Engineer: The target is ribosomal RNA large subunit methyltransferase H from Alphaproteobacteria, with this sequence: MKLTVVAVGRGMDPAIAHLTKDYLGRLQRMVPAELVEVADERRLPGQSGRKAEGMAREAKRITGKLPDGAMVVPLDSQGTALSSLALSQRLGKLMEQGVREIAFIIGGPDGLDPPLLLNRPWTFSLGPMTYPHMLVRVLLLEQLYRGMSILKGLPYHR

The starting design is a 91-residue minibinder: SLRSAMRRFADSFRRYFLAARSGNSADESEASRKFQEAFHELFDASRSADKKERKKFLKKLAKLFRALGRLDDPSDEEAIREFFEALEELS

The predicted pose of the binder on its target:
């Protein structure tokens, strides 16, 4: 089973890029994994009325990078928050069911376009807090590494 | 400076975490806004820091995010305490 993360935002802050690469590398030692970045929509101050158009364009870029036949899991604050054990069990169950690829998708600063959330068997939440969009990928990769560590019996979680 | 930015970030993160647990939407929205501001100031400061200072900062952030990722149960007081200790190490 391969884990793909498709995230809005290129040219990330060097500190975020460093942490992202570190967790991705750790995850890649346990399971095939990759991060795919797509461009965000630049917005001028005072153009909030064009938010939906920008989100739709970001969604088109995300969709163009989705692996064929992958299970798509949006990250959304209204999604399901899972304990580390529950996440590990879900990943293990999906592997047993023959799921070959999961694509987690992370929106830009304004979040994911609503149509991307429709008809998904699983929508994932990182809990009640709203994080800066640049952090979401770091936190997701850490959670995936933690879930896989539990699944593989490695002593990361505690 | 990076040190003062780390302290402001840690304070704002702690306040946002507590506000999110309180259920008060107005308090949560304000705390979230201040957290977002402190986050941006922190990463601006980190870009101006020297290589040695930035490396130390990254180690502290990694510790913080590991502690945050362990928060499975919002009633787990030990995990919450460890998270706040990691925030204190930033300040």
């Amino acid at each position: 089973m391969k884990l793909t993360v498709v995230a809005v935002g290129r040219g990330m802050d060097p500190a975020i890029a460093h942490l992202t690469k570190d967790y991705l590398g750790r995850l890649q030692r346990m399971v095939p994994a990759e991060l795919v970045e797509v461009a965000d929509e630049r917005r001028l101050p005072g153009q909030s009325g064009r938010k939906a158009e920008g989100m739709a364009r970001e969604a088109k870029r995300i969709t163009g990078k989705l692996p064929d036949g992958a299970m798509v899991v949006p990250l959304d604050s209204q999604g399901t928050a899972l304990s580390s054990l529950a996440l590990s069990q879900r990943l293990g169950k999906l592997m047993e069911q023959g799921v070959r690829e999961i694509a987690f998708i992370i929106g830009g600063p304004d979040g994911l376009d609503p149509p991307l959330l429709l008809n998904r068997p699983w929508t994932f939440s990182l809990g009640p807090m709203t994080y800066p969009h640049m952090l979401v990928r770091v936190l997701l990769l850490e959670q995936l590494y933690r879930g896989m560590s539990i699944l593989k019996g490695l002593p990361y979680h505690r | 400076s990076l040190r003062s930015a780390m302290r402001r970030f840690a304070d704002s993160f702690r306040r946002y975490f507590l506000a999110a647990r309180s259920g008060n939407s107005a308090d949560e929205s304000e705390a979230s806004r201040k957290f977002q501001e402190a986050f941006h100031e922190l990463f601006d400061a980190s870009r101006s820091a020297d290589k040695k200072e930035r490396k130390k900062f990254l180690k502290k952030l990694a510790k913080l995010f590991r502690a945050l990722g362990r928060l499975d149960d919002p009633s787990d007081e030990e995990a919450i305490r460890e998270f706040f200790e990691a925030l204190e190490e930033l300040s």

How does it sit?

Analyst: Every structure and effect here is computed, not measured. Three binder helices meet the target. Helix 1 lies against the target's M129 and Y131, helix 2 reaches from its P132 to D13, and helix 3 runs past its L19 and L139 toward R146. The following loop meets target S83 and S84.

Engineer: The first mutant combines Y16N, L61Y and G69Q. Y16 rests on target M129 and hydrogen-bonds to T130's backbone, L61 touches target L19, and G69's backbone bonds to target Q143 and R146. What happens to the interaction?

Analyst: It is predicted to loosen greatly, and no reliable pose emerges. Larger side chains at 61 and 69 may crowd the interface, but no single edit can be blamed.

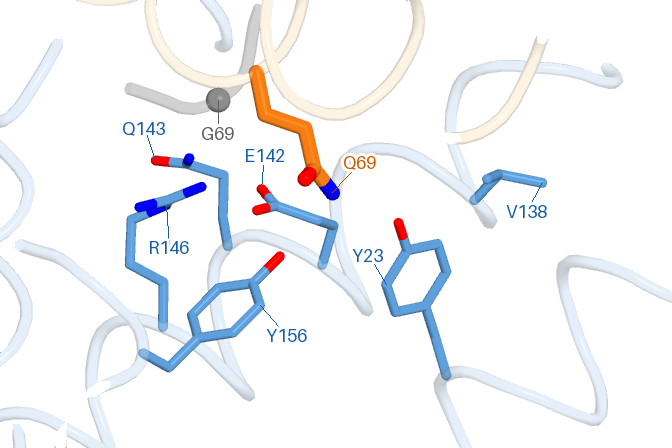
G69Q laid onto the earlier pose near target Q143 and R146, with the old side chain gray, the new one orange and target residues blue. These views use one predicted model apiece and draw its polar contacts as dashes; the text follows the consensus of the predictions, so the two can differ.

Engineer: L58, in helix 3, contacts target A15, H18 and L19. Is the interaction likely to be reinforced by L58I?

Analyst: Yes, the prediction has it reinforced, and this becomes the running best. Isoleucine keeps those partners, while binder A20 reaches target P128 and binder F57 reaches target A15. The different branching may let the helices settle more snugly.

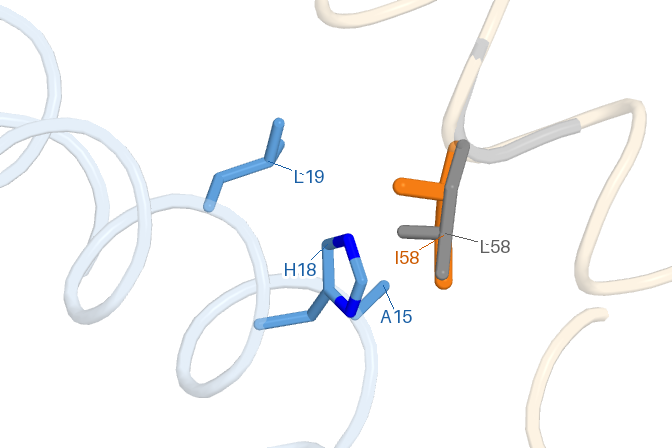
L58I beside target A15, H18 and L19.

Engineer: F65, further along, sits against target L19, L135, V138 and L139. Does F65V leave the target bound more firmly?

Analyst: More firmly, as modelled, so it carries forward. Valine keeps target V138 and L139 and trades the other two for Y23 and E142, while binder L68 leaves target Y131. A compact hydrophobic group probably fits here better than a ring.

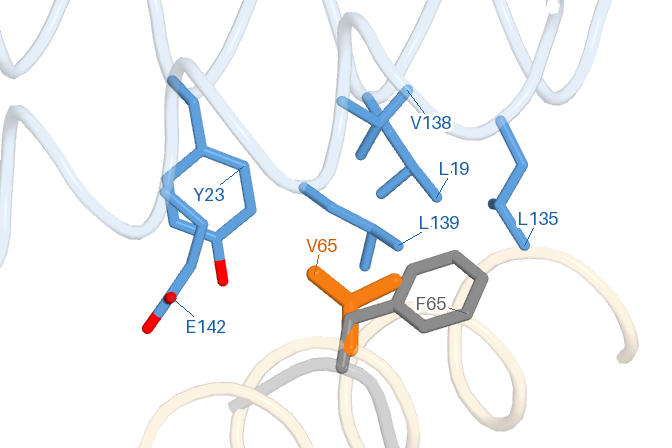
F65V among target L19, Y23, L135, V138, L139 and E142.

Engineer: Loop residue D72 touches target S83 and hydrogen-bonds to S84. Imagine the running best with only D72Y added. How would affinity compare?

Analyst: Predicted affinity is comparable, so the edit is left out. Tyrosine only grazes target L82, S83 and S84, suggesting those hydrogen bonds are dispensable.

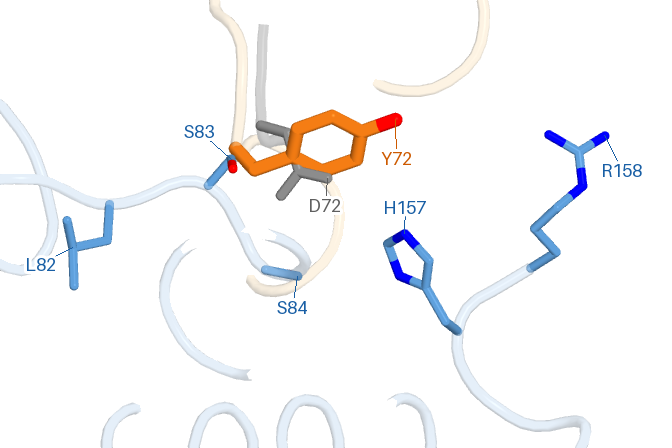
D72Y near target L82, S83 and S84.

Engineer: A20 brushes target M129, F43 contacts target D13, A15 and I16, and A62 skims target L19 and Y23. Would A20V, F43M and A62E together compromise the hold?

Analyst: Unlikely; the computed hold tightens, and all three join the running best. V20 rests on target P128, and M43 keeps target D13 and I16. E62 lies against target L19 and forms a salt bridge with R26, despite the like-charged D22 nearby. Binder F39 also gains target I16. Closer packing and charge pairing could both help, but the credit is shared.

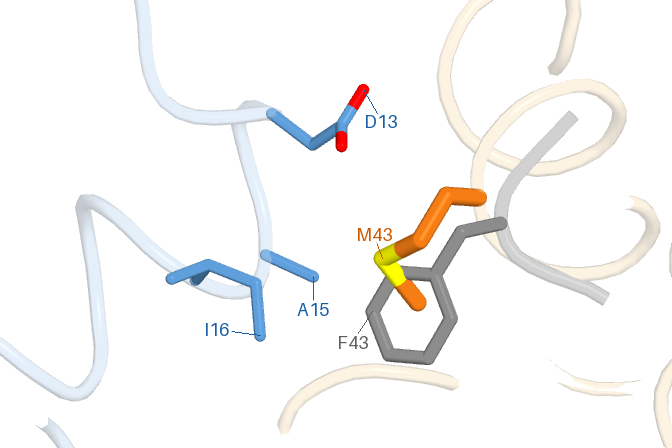
F43M beside target D13, A15 and I16.

Engineer: Next come F39I, V65N and R66T. F39 contacts target I16, P132 and L135, and V65 sits by target V138 and L139. R66 has hydrogen bonds with target R146 and Y156. Stronger or weaker binding?

Analyst: Much weaker in the prediction, with a different pose. I39 moves to target L139, N65 meets target P132 and bonds to H133's backbone, and T66 has no lasting contact. Losing a ring and putting a polar amide on a hydrophobic patch are plausible causes, though neither is isolated.

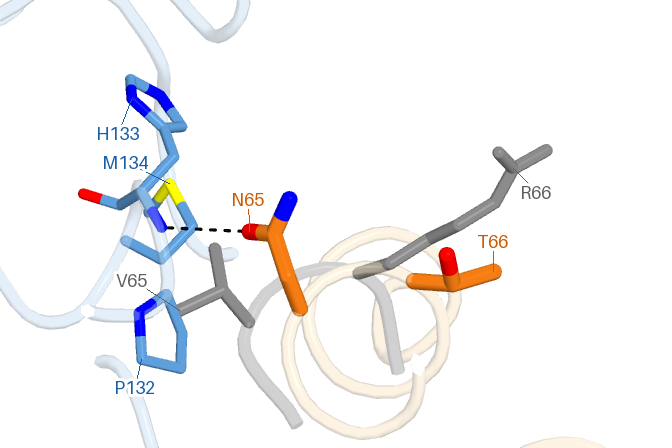
V65N and R66T near target P132, H133 and M134, with the old binder laid onto the new pose.

Engineer: Q36, in helix 2, touches target P132 and bonds to T130's backbone. What does Q36V do?

Analyst: Nothing notable; the modelled interaction holds, and Q36 stays. Valine loses the bond and hardly reaches target P132, so those contacts seem to add little.

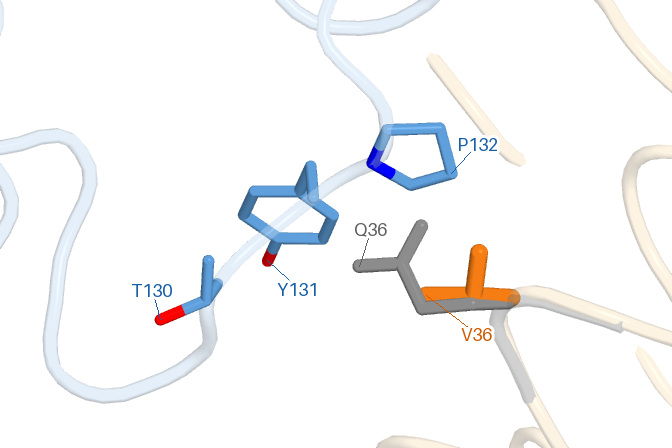
Q36V beside target T130, Y131 and P132.

Engineer: S25, also in helix 2, has no lasting target contact. Is S25K likely to reinforce the interaction?

Analyst: No, it is expected to remain as is, and serine stays. Lysine finds no partner either.

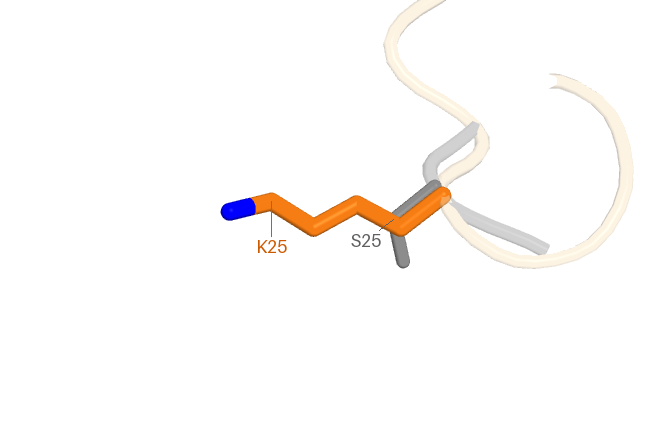
S25K, with no target residue close enough to draw.

Engineer: F57, in helix 3, leans on target A15. Does F57V bind more firmly?

Analyst: Just as firmly, by prediction, so F57 remains. Valine loses the contact, and binder R47 and L61 lose some packing. Binder M43 picks up target A15, perhaps compensating.

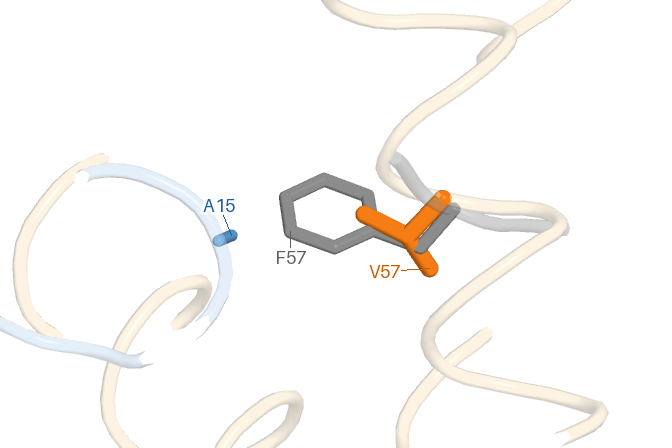
F57V near target A15.

Engineer: Back to D72 and its bonds with target S84. How would affinity compare with D72E?

Analyst: Expected affinity is roughly unchanged, and aspartate stays. Glutamate preserves both hydrogen bonds and touches target S83, so its extra length seems easily accommodated.

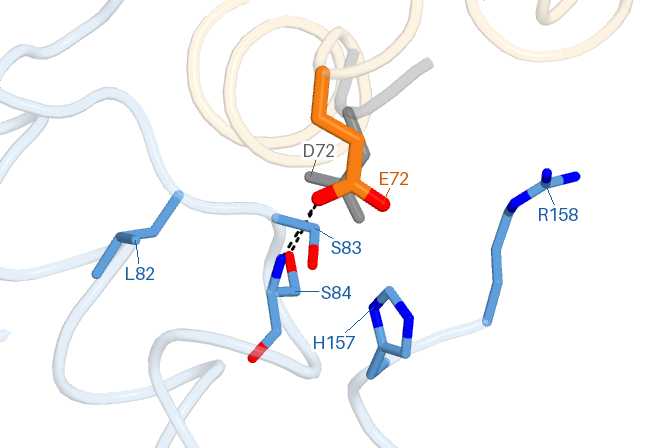
D72E beside target S83 and S84.

Engineer: Would Y16L compromise the hold, given tyrosine's contacts with target M129 and T130?

Analyst: Unlikely; the predicted hold is about the same, and Y16 stays. Leucine still covers target M129, now joined by binder V20, but both it and binder Q36 lack a bond to target T130. Hydrophobic cover may be enough here.

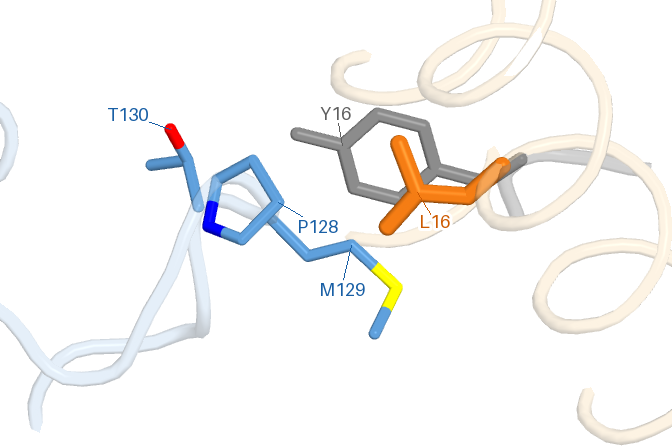
Y16L beside target P128, M129 and T130.

Engineer: Consider F35L, E62I and R66E. F35 contacts target Y131 and P132, E62 pairs with target R26, and R66 lies on target Y156 near the like-charged R146. Stronger or weaker?

Analyst: Neither; predicted binding stays similar, and none is kept. L35 only brushes target P132, and I62 retains target L19. E66 takes over the salt bridge to target R26 and keeps its backbone bond to R146. The relocated charge pair may offset losses elsewhere.

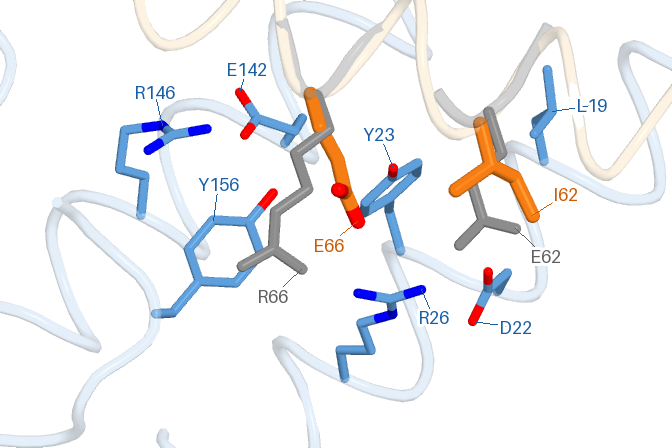
R66E and E62I near target L19, R26, R146 and Y156.

Engineer: F39 lies on target I16, P132 and L135, L68 on target L139, and D72 on target S83 and S84. What do F39I, L68M and D72L do together?

Analyst: They loosen the modelled interaction and are dropped. I39 loses target I16, M68 adds target Y131, and L72 shifts to target L126 and Q143. Binder V65 also loses target L139. Both mutants containing F39I fare worse, which casts suspicion on it without isolating it.

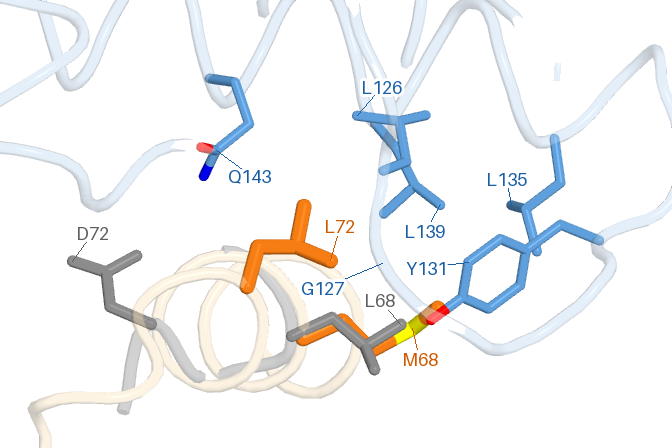
D72L and L68M near target L126, Y131, L139 and Q143, with the old binder laid onto the new pose.

Engineer: Is D72L alone, replacing the aspartate at target S84, likely to reinforce the interaction?

Analyst: No, the prediction leaves it as is, so D72 remains. Leucine again reaches target L126 and Q143, possibly trading hydrogen bonds for packing. The previous loss therefore probably involves F39I, L68M or the combination.

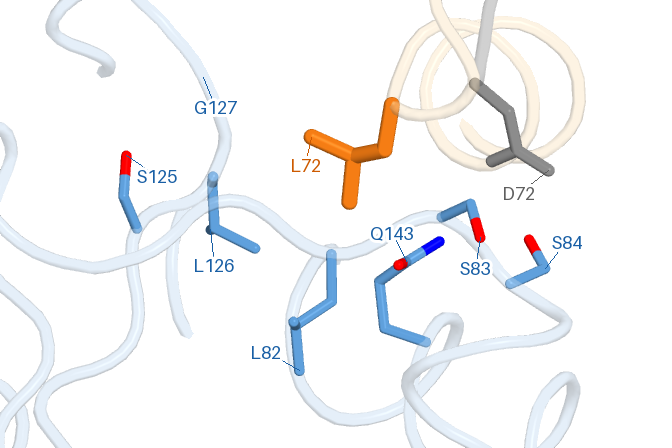
D72L near target S83, S84, L126 and Q143.

Engineer: R47, in helix 2, touches target P14 and forms a salt bridge with D13. Does R47L bind more firmly?

Analyst: About as firmly, as computed, and arginine stays. Leucine keeps only target P14, so the salt bridge appears optional.

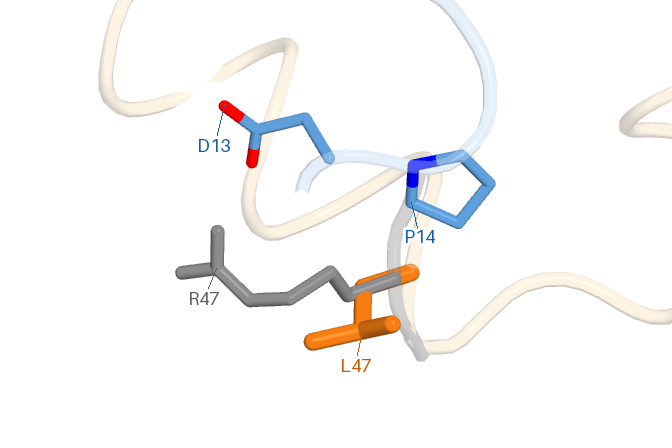
R47L beside target D13 and P14.

Engineer: L61 rests on target L19. How would affinity compare with L61M?

Analyst: Modelled affinity is similar, and L61 stays. Methionine only skims target L19, binder I58 and F39 each lose a contact, and binder V20 gains target M129. The contacts don't explain why this costs so little.

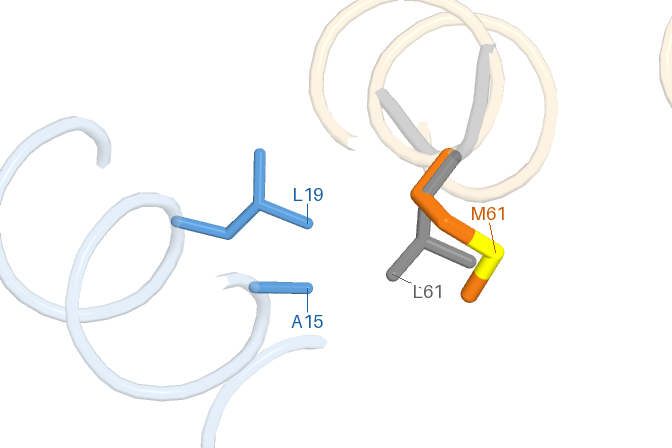
L61M beside target A15 and L19.

Engineer: F13 contacts target M129 and Y131, R70 grazes target R146 and R158, and D72 bonds to target S84. Would F13M, R70W and D72Y compromise the hold?

Analyst: Unlikely; the expected hold stays about the same, and none is adopted. M13 keeps only target Y131, W70 lies against both target arginines, and Y72 meets target L82. Gains and losses may cancel.

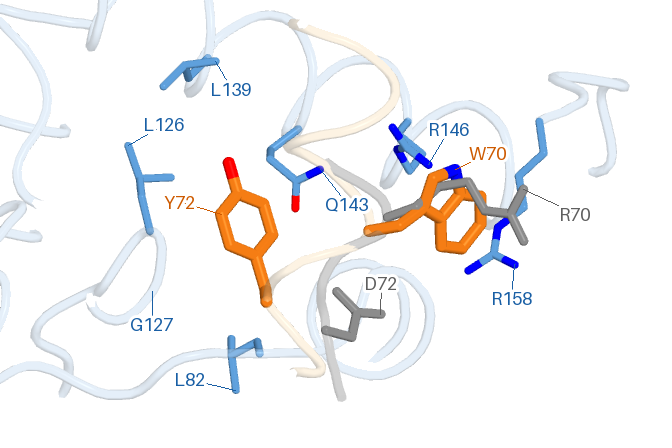
D72Y and R70W near target L82, R146 and R158, with the old binder laid onto the new pose.

Engineer: Which design is best overall?

Analyst: The one carrying A20V, F43M, L58I, A62E and F65V. It has a confidently modelled interface and far better predicted binding than the start: SLRSAMRRFADSFRRYFLAVRSGNSADESEASRKFQEAFHELMDASRSADKKERKKFIKKLEKLVRALGRLDDPSDEEAIREFFEALEELS

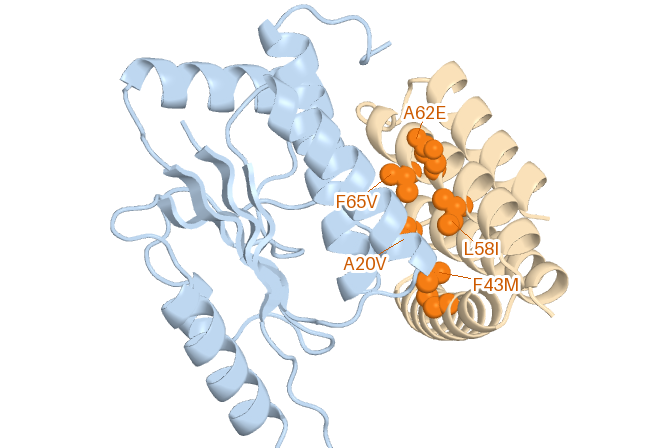
The final complex, with the target pale blue, the binder pale orange and changed side chains as orange spheres.

Engineer: So what does this target want from a binder?

Analyst: The predictions favor well-fitted hydrophobic side chains, most clearly binder I58 against target A15, H18 and L19, and compact V65 against target Y23, V138 and L139. They favor V20, M43 and E62 as a group, with an acid within reach of target R26. Binder positions 13, 16 and 17 supply hydrophobic cover around target M129, while 36, 47, 57 and 72 tolerate the substitutions tried.

On the weaker evidence of combined edits, they favor keeping the binder's aromatic F39 by target I16, P132 and L135, and G69 with its backbone bonds to target Q143 and R146. That same evidence argues against shrinking binder position 39, making 65 polar, or adding bulk at 61 and 69.